# Mutating a nanobody against a bacterial nucleotidyltransferase domain

An arginine stands out at this site on the target, a bacterial nucleotidyltransferase domain-containing protein. Its positive side chain sits among mostly acidic and nonpolar neighbours, on a surface formed by two helices and the loops that follow them. The binder was a 121-residue nanobody, numbered here sequentially along its chain rather than by an antibody scheme.

Target sequence: MIDLDEKHFEQIRSILEAIVPGARVLAFGSRVSGKAGKYSDLDLAVDAGRKLSLSELGRLKEAFSESDLPFLVDVIDWNDTEDYFRRIIAAKAVEIRSPTGLKHVSSSG

Starting nanobody: QVQLQESGGGLVQAGGSLRLSCAASGTLENVLFMGWYRQAPGKEREFVAAIFFDGGTNYADSVKGRFTISRDNAKNTVYLQMNSLKPEDTAVYYCAVLLVDEETGRLVFYWGQGTQVTVSS

This is the structural model for those sequences.
Amino acid sequence: MIDLDEKHFEQIRSILEAIVPGARVLAFGSRVSGKAGKYSDLDLAVDAGRKLSLSELGRLKEAFSESDLPFLVDVIDWNDTEDYFRRIIAAKAVEIRSPTGLKHVSSSG
Amino acid sequence: QVQLQESGGGLVQAGGSLRLSCAASGTLENVLFMGWYRQAPGKEREFVAAIFFDGGTNYADSVKGRFTISRDNAKNTVYLQMNSLKPEDTAVYYCAVLLVDEETGRLVFYWGQGTQVTVSS
Repeated sequence: MIDLDEKHFEQIRSILEAIVPGARVLAFGSRVSGKAGKYSDLDLAVDAGRKLSLSELGRLKEAFSESDLPFLVDVIDWNDTEDYFRRIIAAKAVEIRSPTGLKHVSSSG
Repeated sequence: QVQLQESGGGLVQAGGSLRLSCAASGTLENVLFMGWYRQAPGKEREFVAAIFFDGGTNYADSVKGRFTISRDNAKNTVYLQMNSLKPEDTAVYYCAVLLVDEETGRLVFYWGQGTQVTVSS
């Protein structure tokens, strides 16, 4: 899966859910390839099914650039990324998502 | 330091309404957003709604059109109006604030203790 402490994962997930609810989030890079150290960056691609607004992207970058996590979280917009790079990401990416939460709850709303 | 106190939970019939309040005290500067999360027994905590410092709002798909988040800046209070309640809305509702601590420059989540909402069929 992803090489990430549970408490850090919960904080990241809570932030992502507030800023980009319902978006697919993919982790890639060293933390999914098995090459991560304790301080390795966490690379995330956010897929909202559309390009992120400047406000959404700004909120994400602000939240993660000032976090108290022991590593940097680098966020890119999946739908504002070249097809070539998306294929590289998709080859080894791990999807970060709420377990059962948002999709199951939204189907009943 | 920020302290959050939720109120307004209770028991309600399906189709009914409740209004939750979250009063914030302490140093409330550099707030990115205030919001509500909920946790049902045996499930992970999930996002419900957020209101950002610029007044923008976001909602989980499951509550869109039924829940409304609002803020009274003069009272440092956030509200969640919950209409058309369903049994699956049953959970403990937590108020949360994400802000940058002015002393350390670090991003901090503050959480309330939670208020129970029970929707009977």

All structures and binding effects here were computed, and only experiments could confirm them.

In the starting model, that arginine, R59, formed a salt bridge with the binder's D54 and lay against its F52. The binder's F33, Y37, F47 and F109 lined the target helix running from E10 to I19, while its L32 and L107 covered the other helix around A63. Each variant was made from the running best and compared with it.

## F53S and L107Y

Introducing F53S and L107Y raised predicted binding by a large margin. In CDR3, L107 had rested against the target's A63 and S67, with a backbone hydrogen bond to E66. Y107 kept that bond, added another to the backbone of D68, lay against E62 and E66, and hydrogen-bonded to E62. The binder's neighbouring R106 and V108 also gained contacts, although its L32 lost touch with E62.

Tyrosine suits a glutamate-rich surface, offering a ring for the side-chain carbons and a hydroxyl for a carboxylate. Position 53 in CDR2 had no lasting target contact with either residue, so L107Y was the likelier contributor, though it was not tested alone. Both mutations were carried forward.

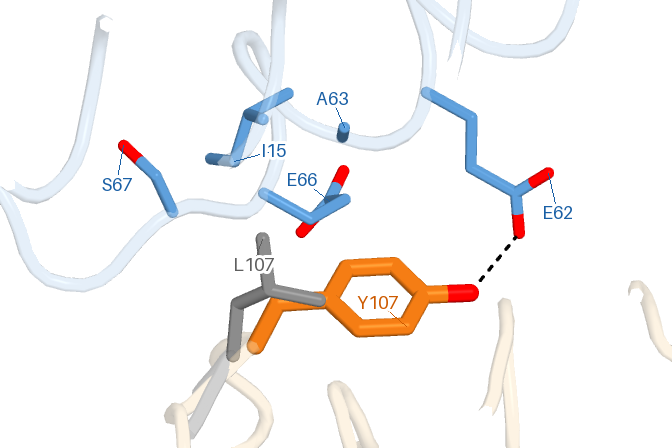
L107Y near the target's E62, A63, E66 and S67, with the old side chain in gray, the new one in orange and target residues in blue. Throughout, dashed lines are the polar contacts of just the one model drawn; the text counts only contacts that most of the models share.

## F52R and N58L

When F52R and N58L were introduced into CDR2, predicted binding weakened sharply, and the model could not place the binder reliably. F52 had covered the target's I19 and R59. N58 had hydrogen-bonded to the backbone of A18 and I19 while touching P21. An arginine at 52 would bring positive charge toward R59, and leucine's side chain cannot form hydrogen bonds. Either could have caused the loss, and both were dropped.

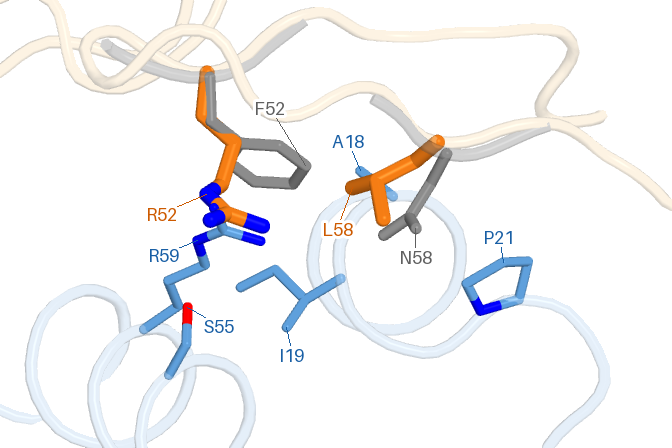
F52R and N58L laid onto the earlier pose, near the target's A18, I19, P21 and R59.

## L99M

The L99M variant's predicted grip was tighter than before. Neither leucine nor methionine at this CDR3 position made a persistent contact with the target, so the contacts did not explain the gain. An effect on the loop's own shape was possible but speculative. L99M joined the running best.

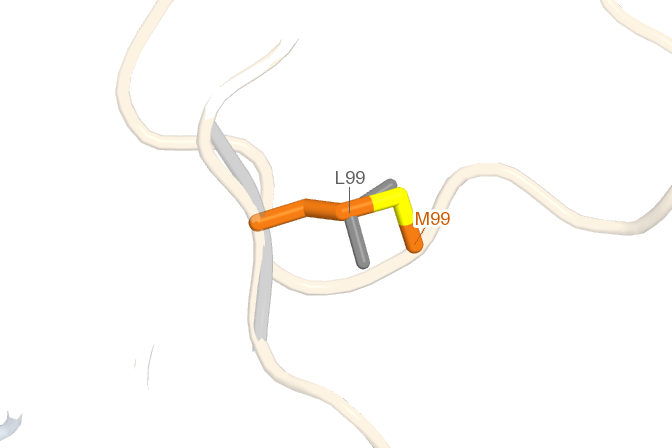
L99M, with no target residue close enough to be drawn.

## F52Y and G56P

Following F52Y and G56P, the binder was predicted to bind much more weakly, and no dependable pose emerged. Tyrosine added a polar hydroxyl to the ring that had lain against the target's I19 and R59. G56 had only grazed R59, but swapping glycine for proline severely restricts a backbone and may have distorted CDR2. The two effects could not be separated, and neither mutation was kept.

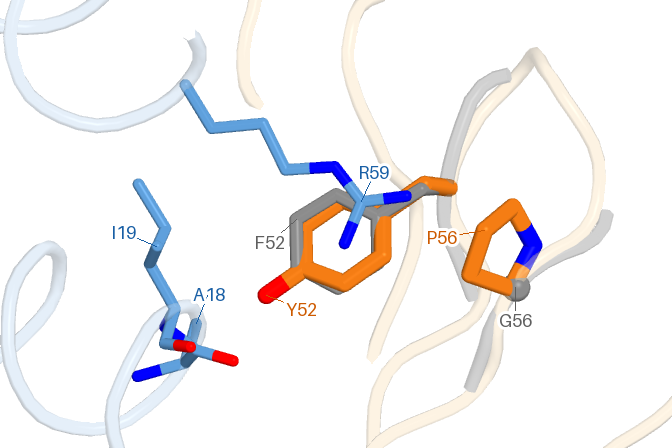
F52Y and G56P laid onto the earlier pose, beside the target's A18, I19 and R59.

## F52A and R106M

The model suggested that F52A with R106M left affinity far lower, with the binder's placement uncertain. Alanine removed the ring covering the target's I19 and R59. In CDR3, R106 had stretched along E66, S67 and D68 and hydrogen-bonded to the backbone of S67. Methionine kept much of that length but offered neither the hydrogen-bond donors nor a positive charge for this acidic stretch. Both losses plausibly mattered, and the pair was discarded.

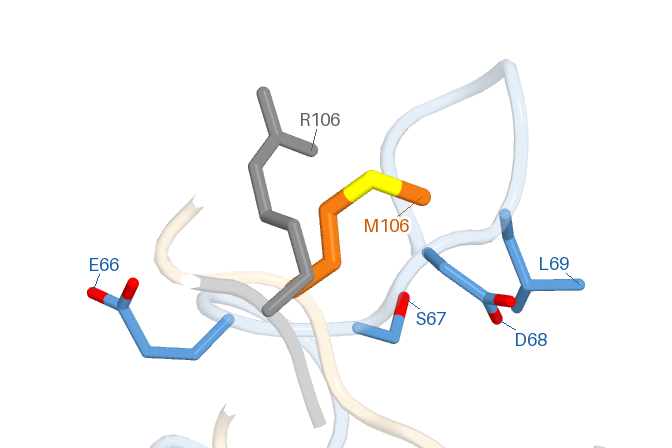
R106M laid onto the earlier pose, along the target's E66, S67, D68 and L69.

## L32F and G56D

With L32F and G56D, the binder's modelled hold tightened. In CDR1, L32 had been touching only the target's A63, whereas F32 reached I19, R59, E62 and A63, spanning both helices. D56 turned glycine's glancing contact with R59 into a salt bridge. The binder's Y107 also picked up A63, and its R106 moved its hydrogen bond from the backbone of S67 to that of S65.

A broader nonpolar side chain between the helices and an acid beside the arginine both made chemical sense, so neither could take sole credit. Both entered the running best.

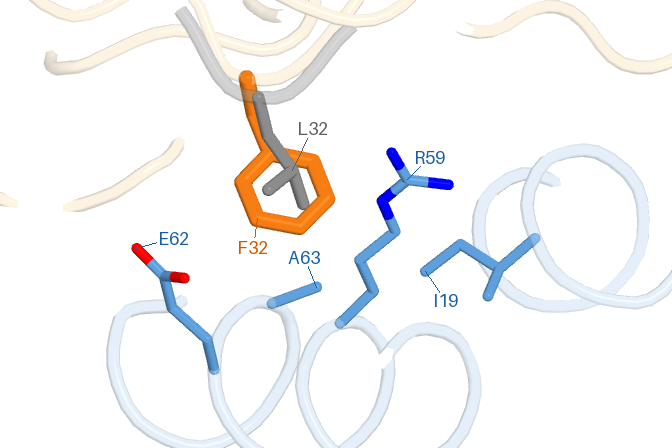
L32F among the target's I19, R59, E62 and A63.

## F32W

Introducing F32W lowered predicted binding greatly, and the binder adopted a different pose. Instead of meeting the target's I19, R59, E62 and A63, W32 lay against its F28, G29, I89 and K92, with a hydrogen bond to the backbone of G29. The indole was probably too bulky for the space between the helices, and its new contacts elsewhere did not compensate. F32 stayed.

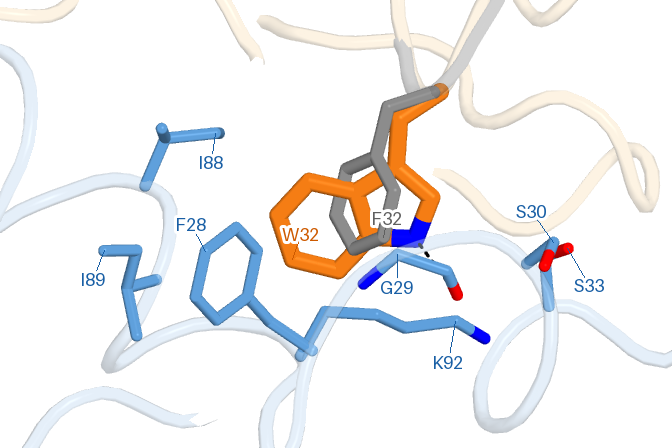
F32W with the old binder laid onto the new pose, near the target's F28, G29, I89 and K92.

## L98G

Once L98G was introduced, predicted binding fell steeply and the pose became unreliable. L98, near the start of CDR3, had rested on the target's I15. Glycine removed that hydrophobic contact and made the backbone more flexible, so it may have both left a cavity and unsettled the loop. L98 was retained.

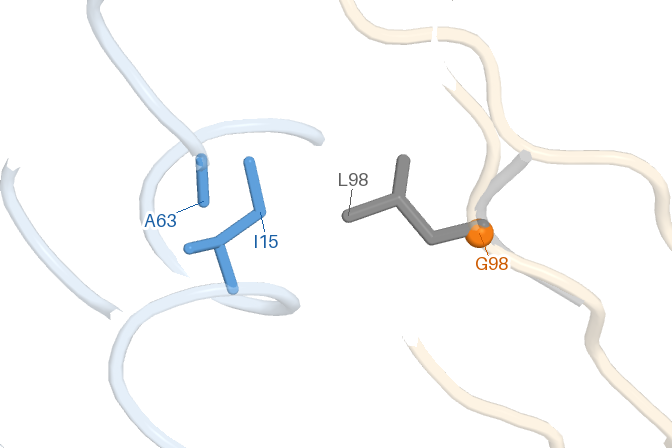
L98G laid onto the earlier pose, near the target's I15 and A63.

## D54E and N58F

The predicted grip of the variant carrying D54E and N58F was far looser, with no convincing binding arrangement. Glutamate preserved the charge that D54 had used to pair with the target's R59, though on a longer arm. Phenylalanine removed N58's hydrogen bonds to the backbone of A18 and I19 and added bulk beside P21. N58F was the more drastic change chemically, but it was not isolated. Neither was kept.

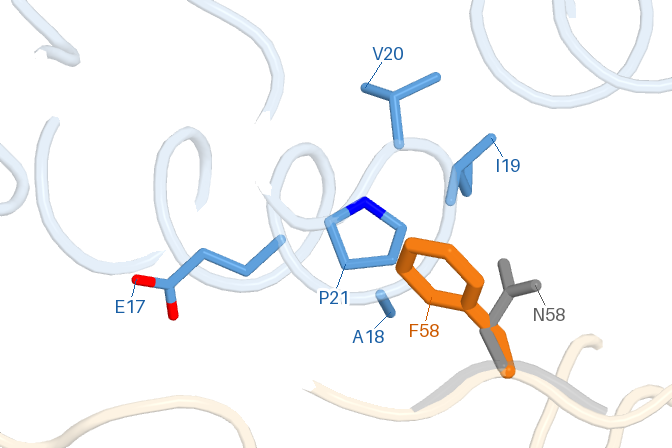
N58F laid onto the earlier pose, beside the target's A18, I19 and P21.

## D54N

Following D54N, the binder was predicted to bind about as strongly as before. The salt bridge to the target's R59 became a hydrogen bond from the neutral amide. Charge at 54 therefore seemed dispensable, perhaps because the binder's D56 still paired with R59. With no gain, the running best kept D54.

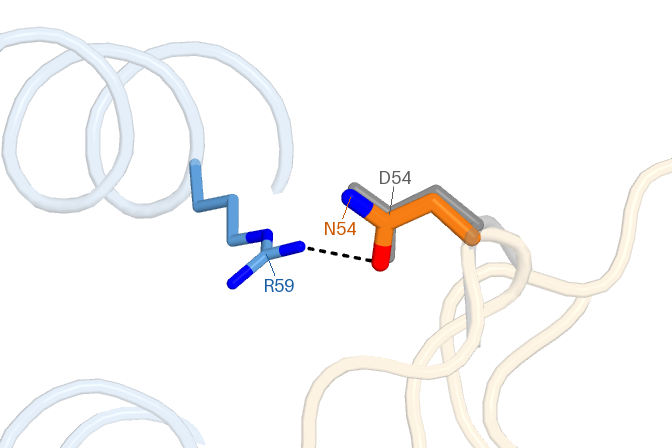
D54N next to the target's R59.

## D54V

The model suggested that D54V left affinity roughly where it was. Valine gave up the salt bridge and only brushed the target's R59, so even a hydrogen bond seemed unnecessary here. Elsewhere, the binder's R106 regained its bond to the backbone of S67, and its R45 came near the like-charged R13 of the target. The mutation was not adopted.

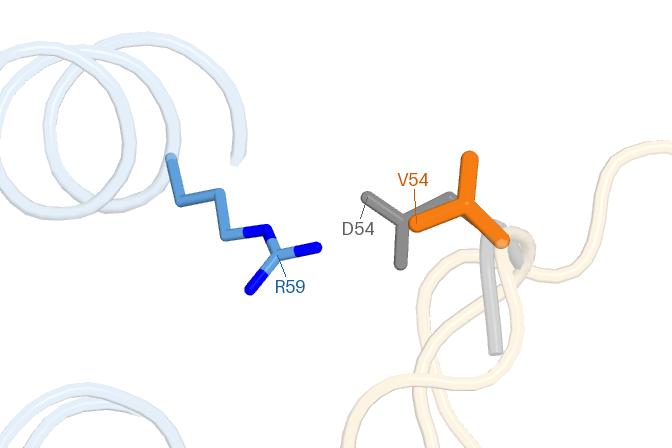
D54V next to the target's R59.

## F109Y

With F109Y, the predicted hold loosened considerably. Like F109, the tyrosine in CDR3 lay against the target's Q11, S14 and I15, and it added a hydrogen bond to the backbone of I15. The contacts alone did not explain the drop. Possibly burying a hydroxyl against a helix cost more than the new bond returned, a reminder that an extra hydrogen bond need not help. F109 remained.

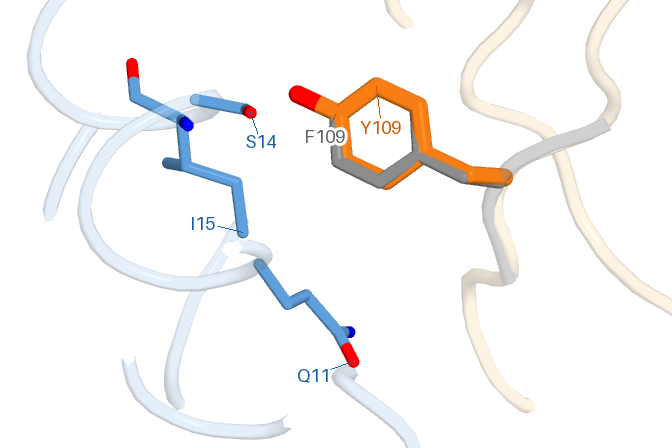
F109Y against the target's Q11, S14 and I15.

## F32Y

Introducing F32Y cut predicted binding heavily and left no trustworthy pose. The only addition was a hydroxyl at the tip of the ring that had fitted among the target's I19, R59, E62 and A63. Together with the tryptophan result, this suggested a snug space that tolerated little extra size or polarity. F32 was kept.

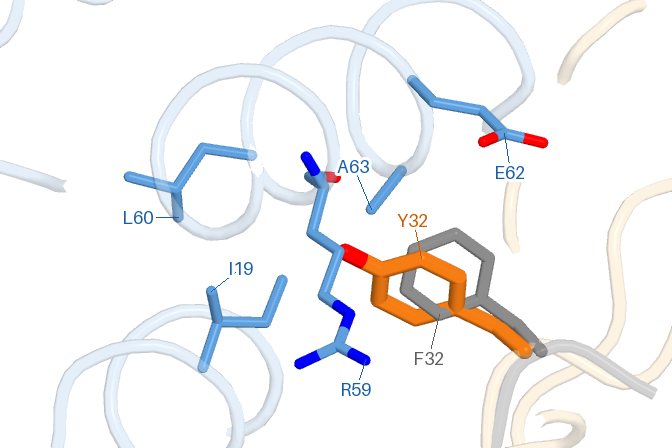
F32Y laid onto the earlier pose, among the target's I19, R59, E62 and A63.

## L98V

When L98V was introduced, predicted binding again weakened greatly, without a well-defined pose. Valine is hydrophobic, but it is shorter than leucine and branches closer to the backbone. Since both valine and glycine fared badly, leucine's reach toward the target's I15 was probably what mattered. The running best was unchanged.

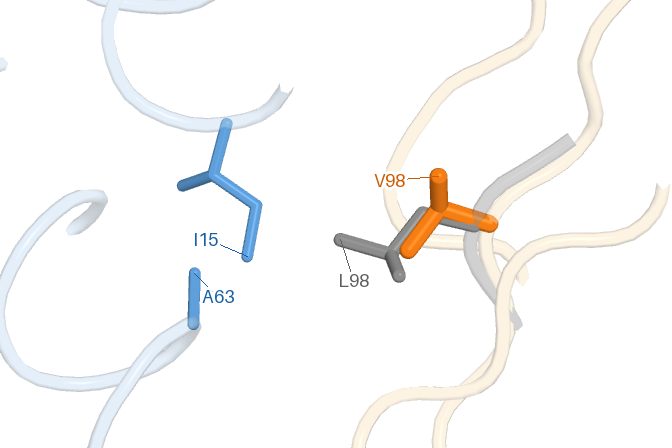
L98V laid onto the earlier pose, near the target's I15 and A63.

## Y59P and Y107H

The variant with Y59P and Y107H had a much looser predicted grip. H107 kept the backbone hydrogen bonds to the target's E66 and D68 and still touched E66, but it lost tyrosine's hydrogen bond to E62 and its contacts with E62 and A63. The binder's F32 also lost I19, its A50 settled against A18, and its R106 switched from the backbone of S65 to that of S67.

The binder's position 59, in CDR2, only skimmed the target's P21 either way. Histidine's shorter reach was a plausible cause, but proline could also have strained the backbone. Both were dropped.

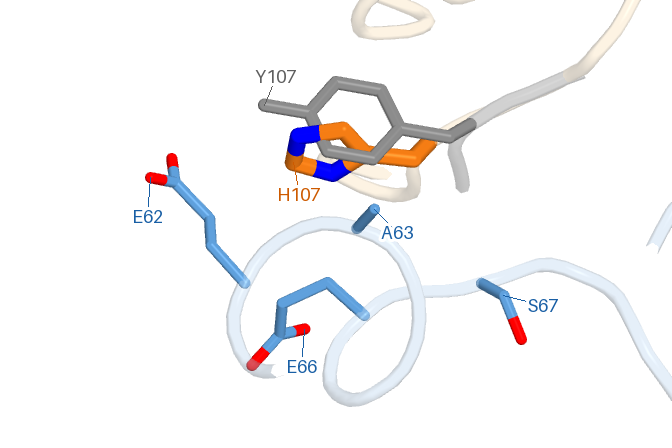
Y107H near the target's E62, A63, E66 and S67.

## F32L and A50F

Following F32L and A50F, the binder was predicted to bind far more weakly and could not be docked with confidence. F32L gave up the ring spanning the target's I19, R59, E62 and A63. In CDR2, A50 had sat just within reach of A18, where phenylalanine may have been too large. Earlier designs had held a pose with L32, which cast suspicion on A50F without proving it responsible. Neither was carried forward.

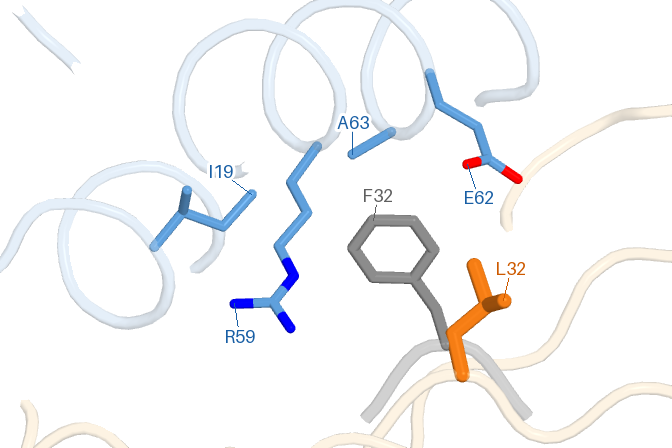
F32L laid onto the earlier pose, among the target's I19, R59, E62 and A63.

## D54P

The model suggested that D54P left affinity essentially unchanged. Proline lost the salt bridge and made only marginal contact with the target's R59, much as valine had. This tolerance at 54 made N58F the likelier culprit in the earlier pairing with D54E. D54 stayed.

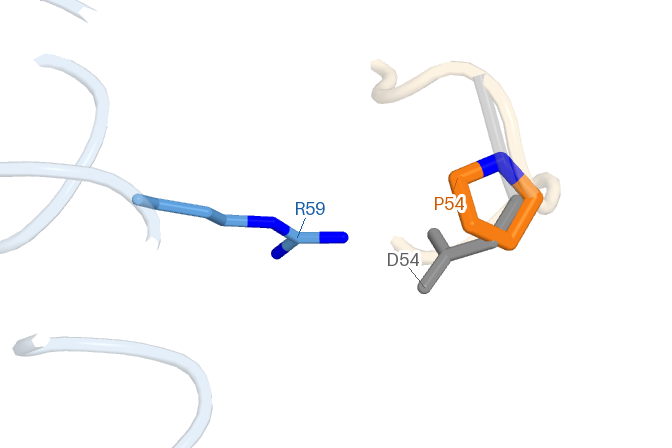
D54P next to the target's R59.

## The final design

The best design overall carried L32F, F53S, G56D, L99M and L107Y. It was predicted to bind far better than the starting nanobody, with a confidently modelled interface.

Final sequence: QVQLQESGGGLVQAGGSLRLSCAASGTLENVFFMGWYRQAPGKEREFVAAIFSDGDTNYADSVKGRFTISRDNAKNTVYLQMNSLKPEDTAVYYCAVLMVDEETGRYVFYWGQGTQVTVSS

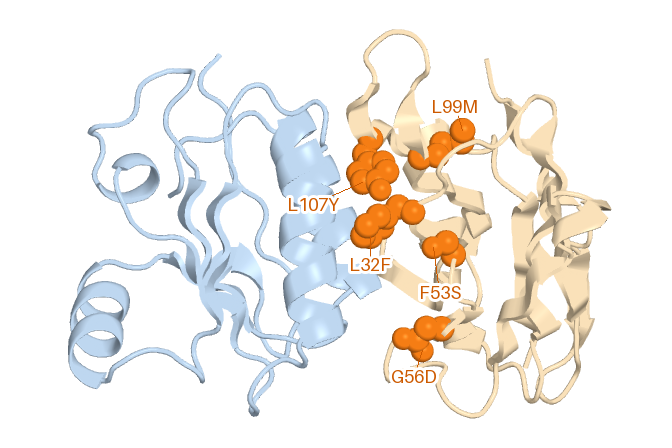
The whole final complex, with the target in pale blue, the binder in pale orange and the side chains that differ from the start as orange spheres.

## What this target wants from a binder

The predictions favored closely fitted nonpolar side chains on the two helices: phenylalanine at binder position 32 between the target's I19 and A63, leucine at 98 against I15, and phenylalanine at 109 against Q11, S14 and I15. Each suffered when changed alone. The binder's F33, Y37, R45 and F47 also lined the first helix but were never varied.

Around the core, the predictions favored polar partners: Y107 for the target's E62, R106 along E66 to D68, N58 for the backbone of A18 and I19, and D56 for R59, with F52 covering I19 and R59. These preferences were less certain because each came from paired mutations. M99 helped for reasons the contacts did not reveal, while position 54 accepted asparagine, valine or proline with D56 present.

The clearest things to avoid, according to the predictions, were a hydroxyl on the rings at 32 or 109, tryptophan at 32, and a shorter side chain at 98. More tentatively, they argued against replacing F52, putting a nonpolar residue at 58, or adding bulk at 50.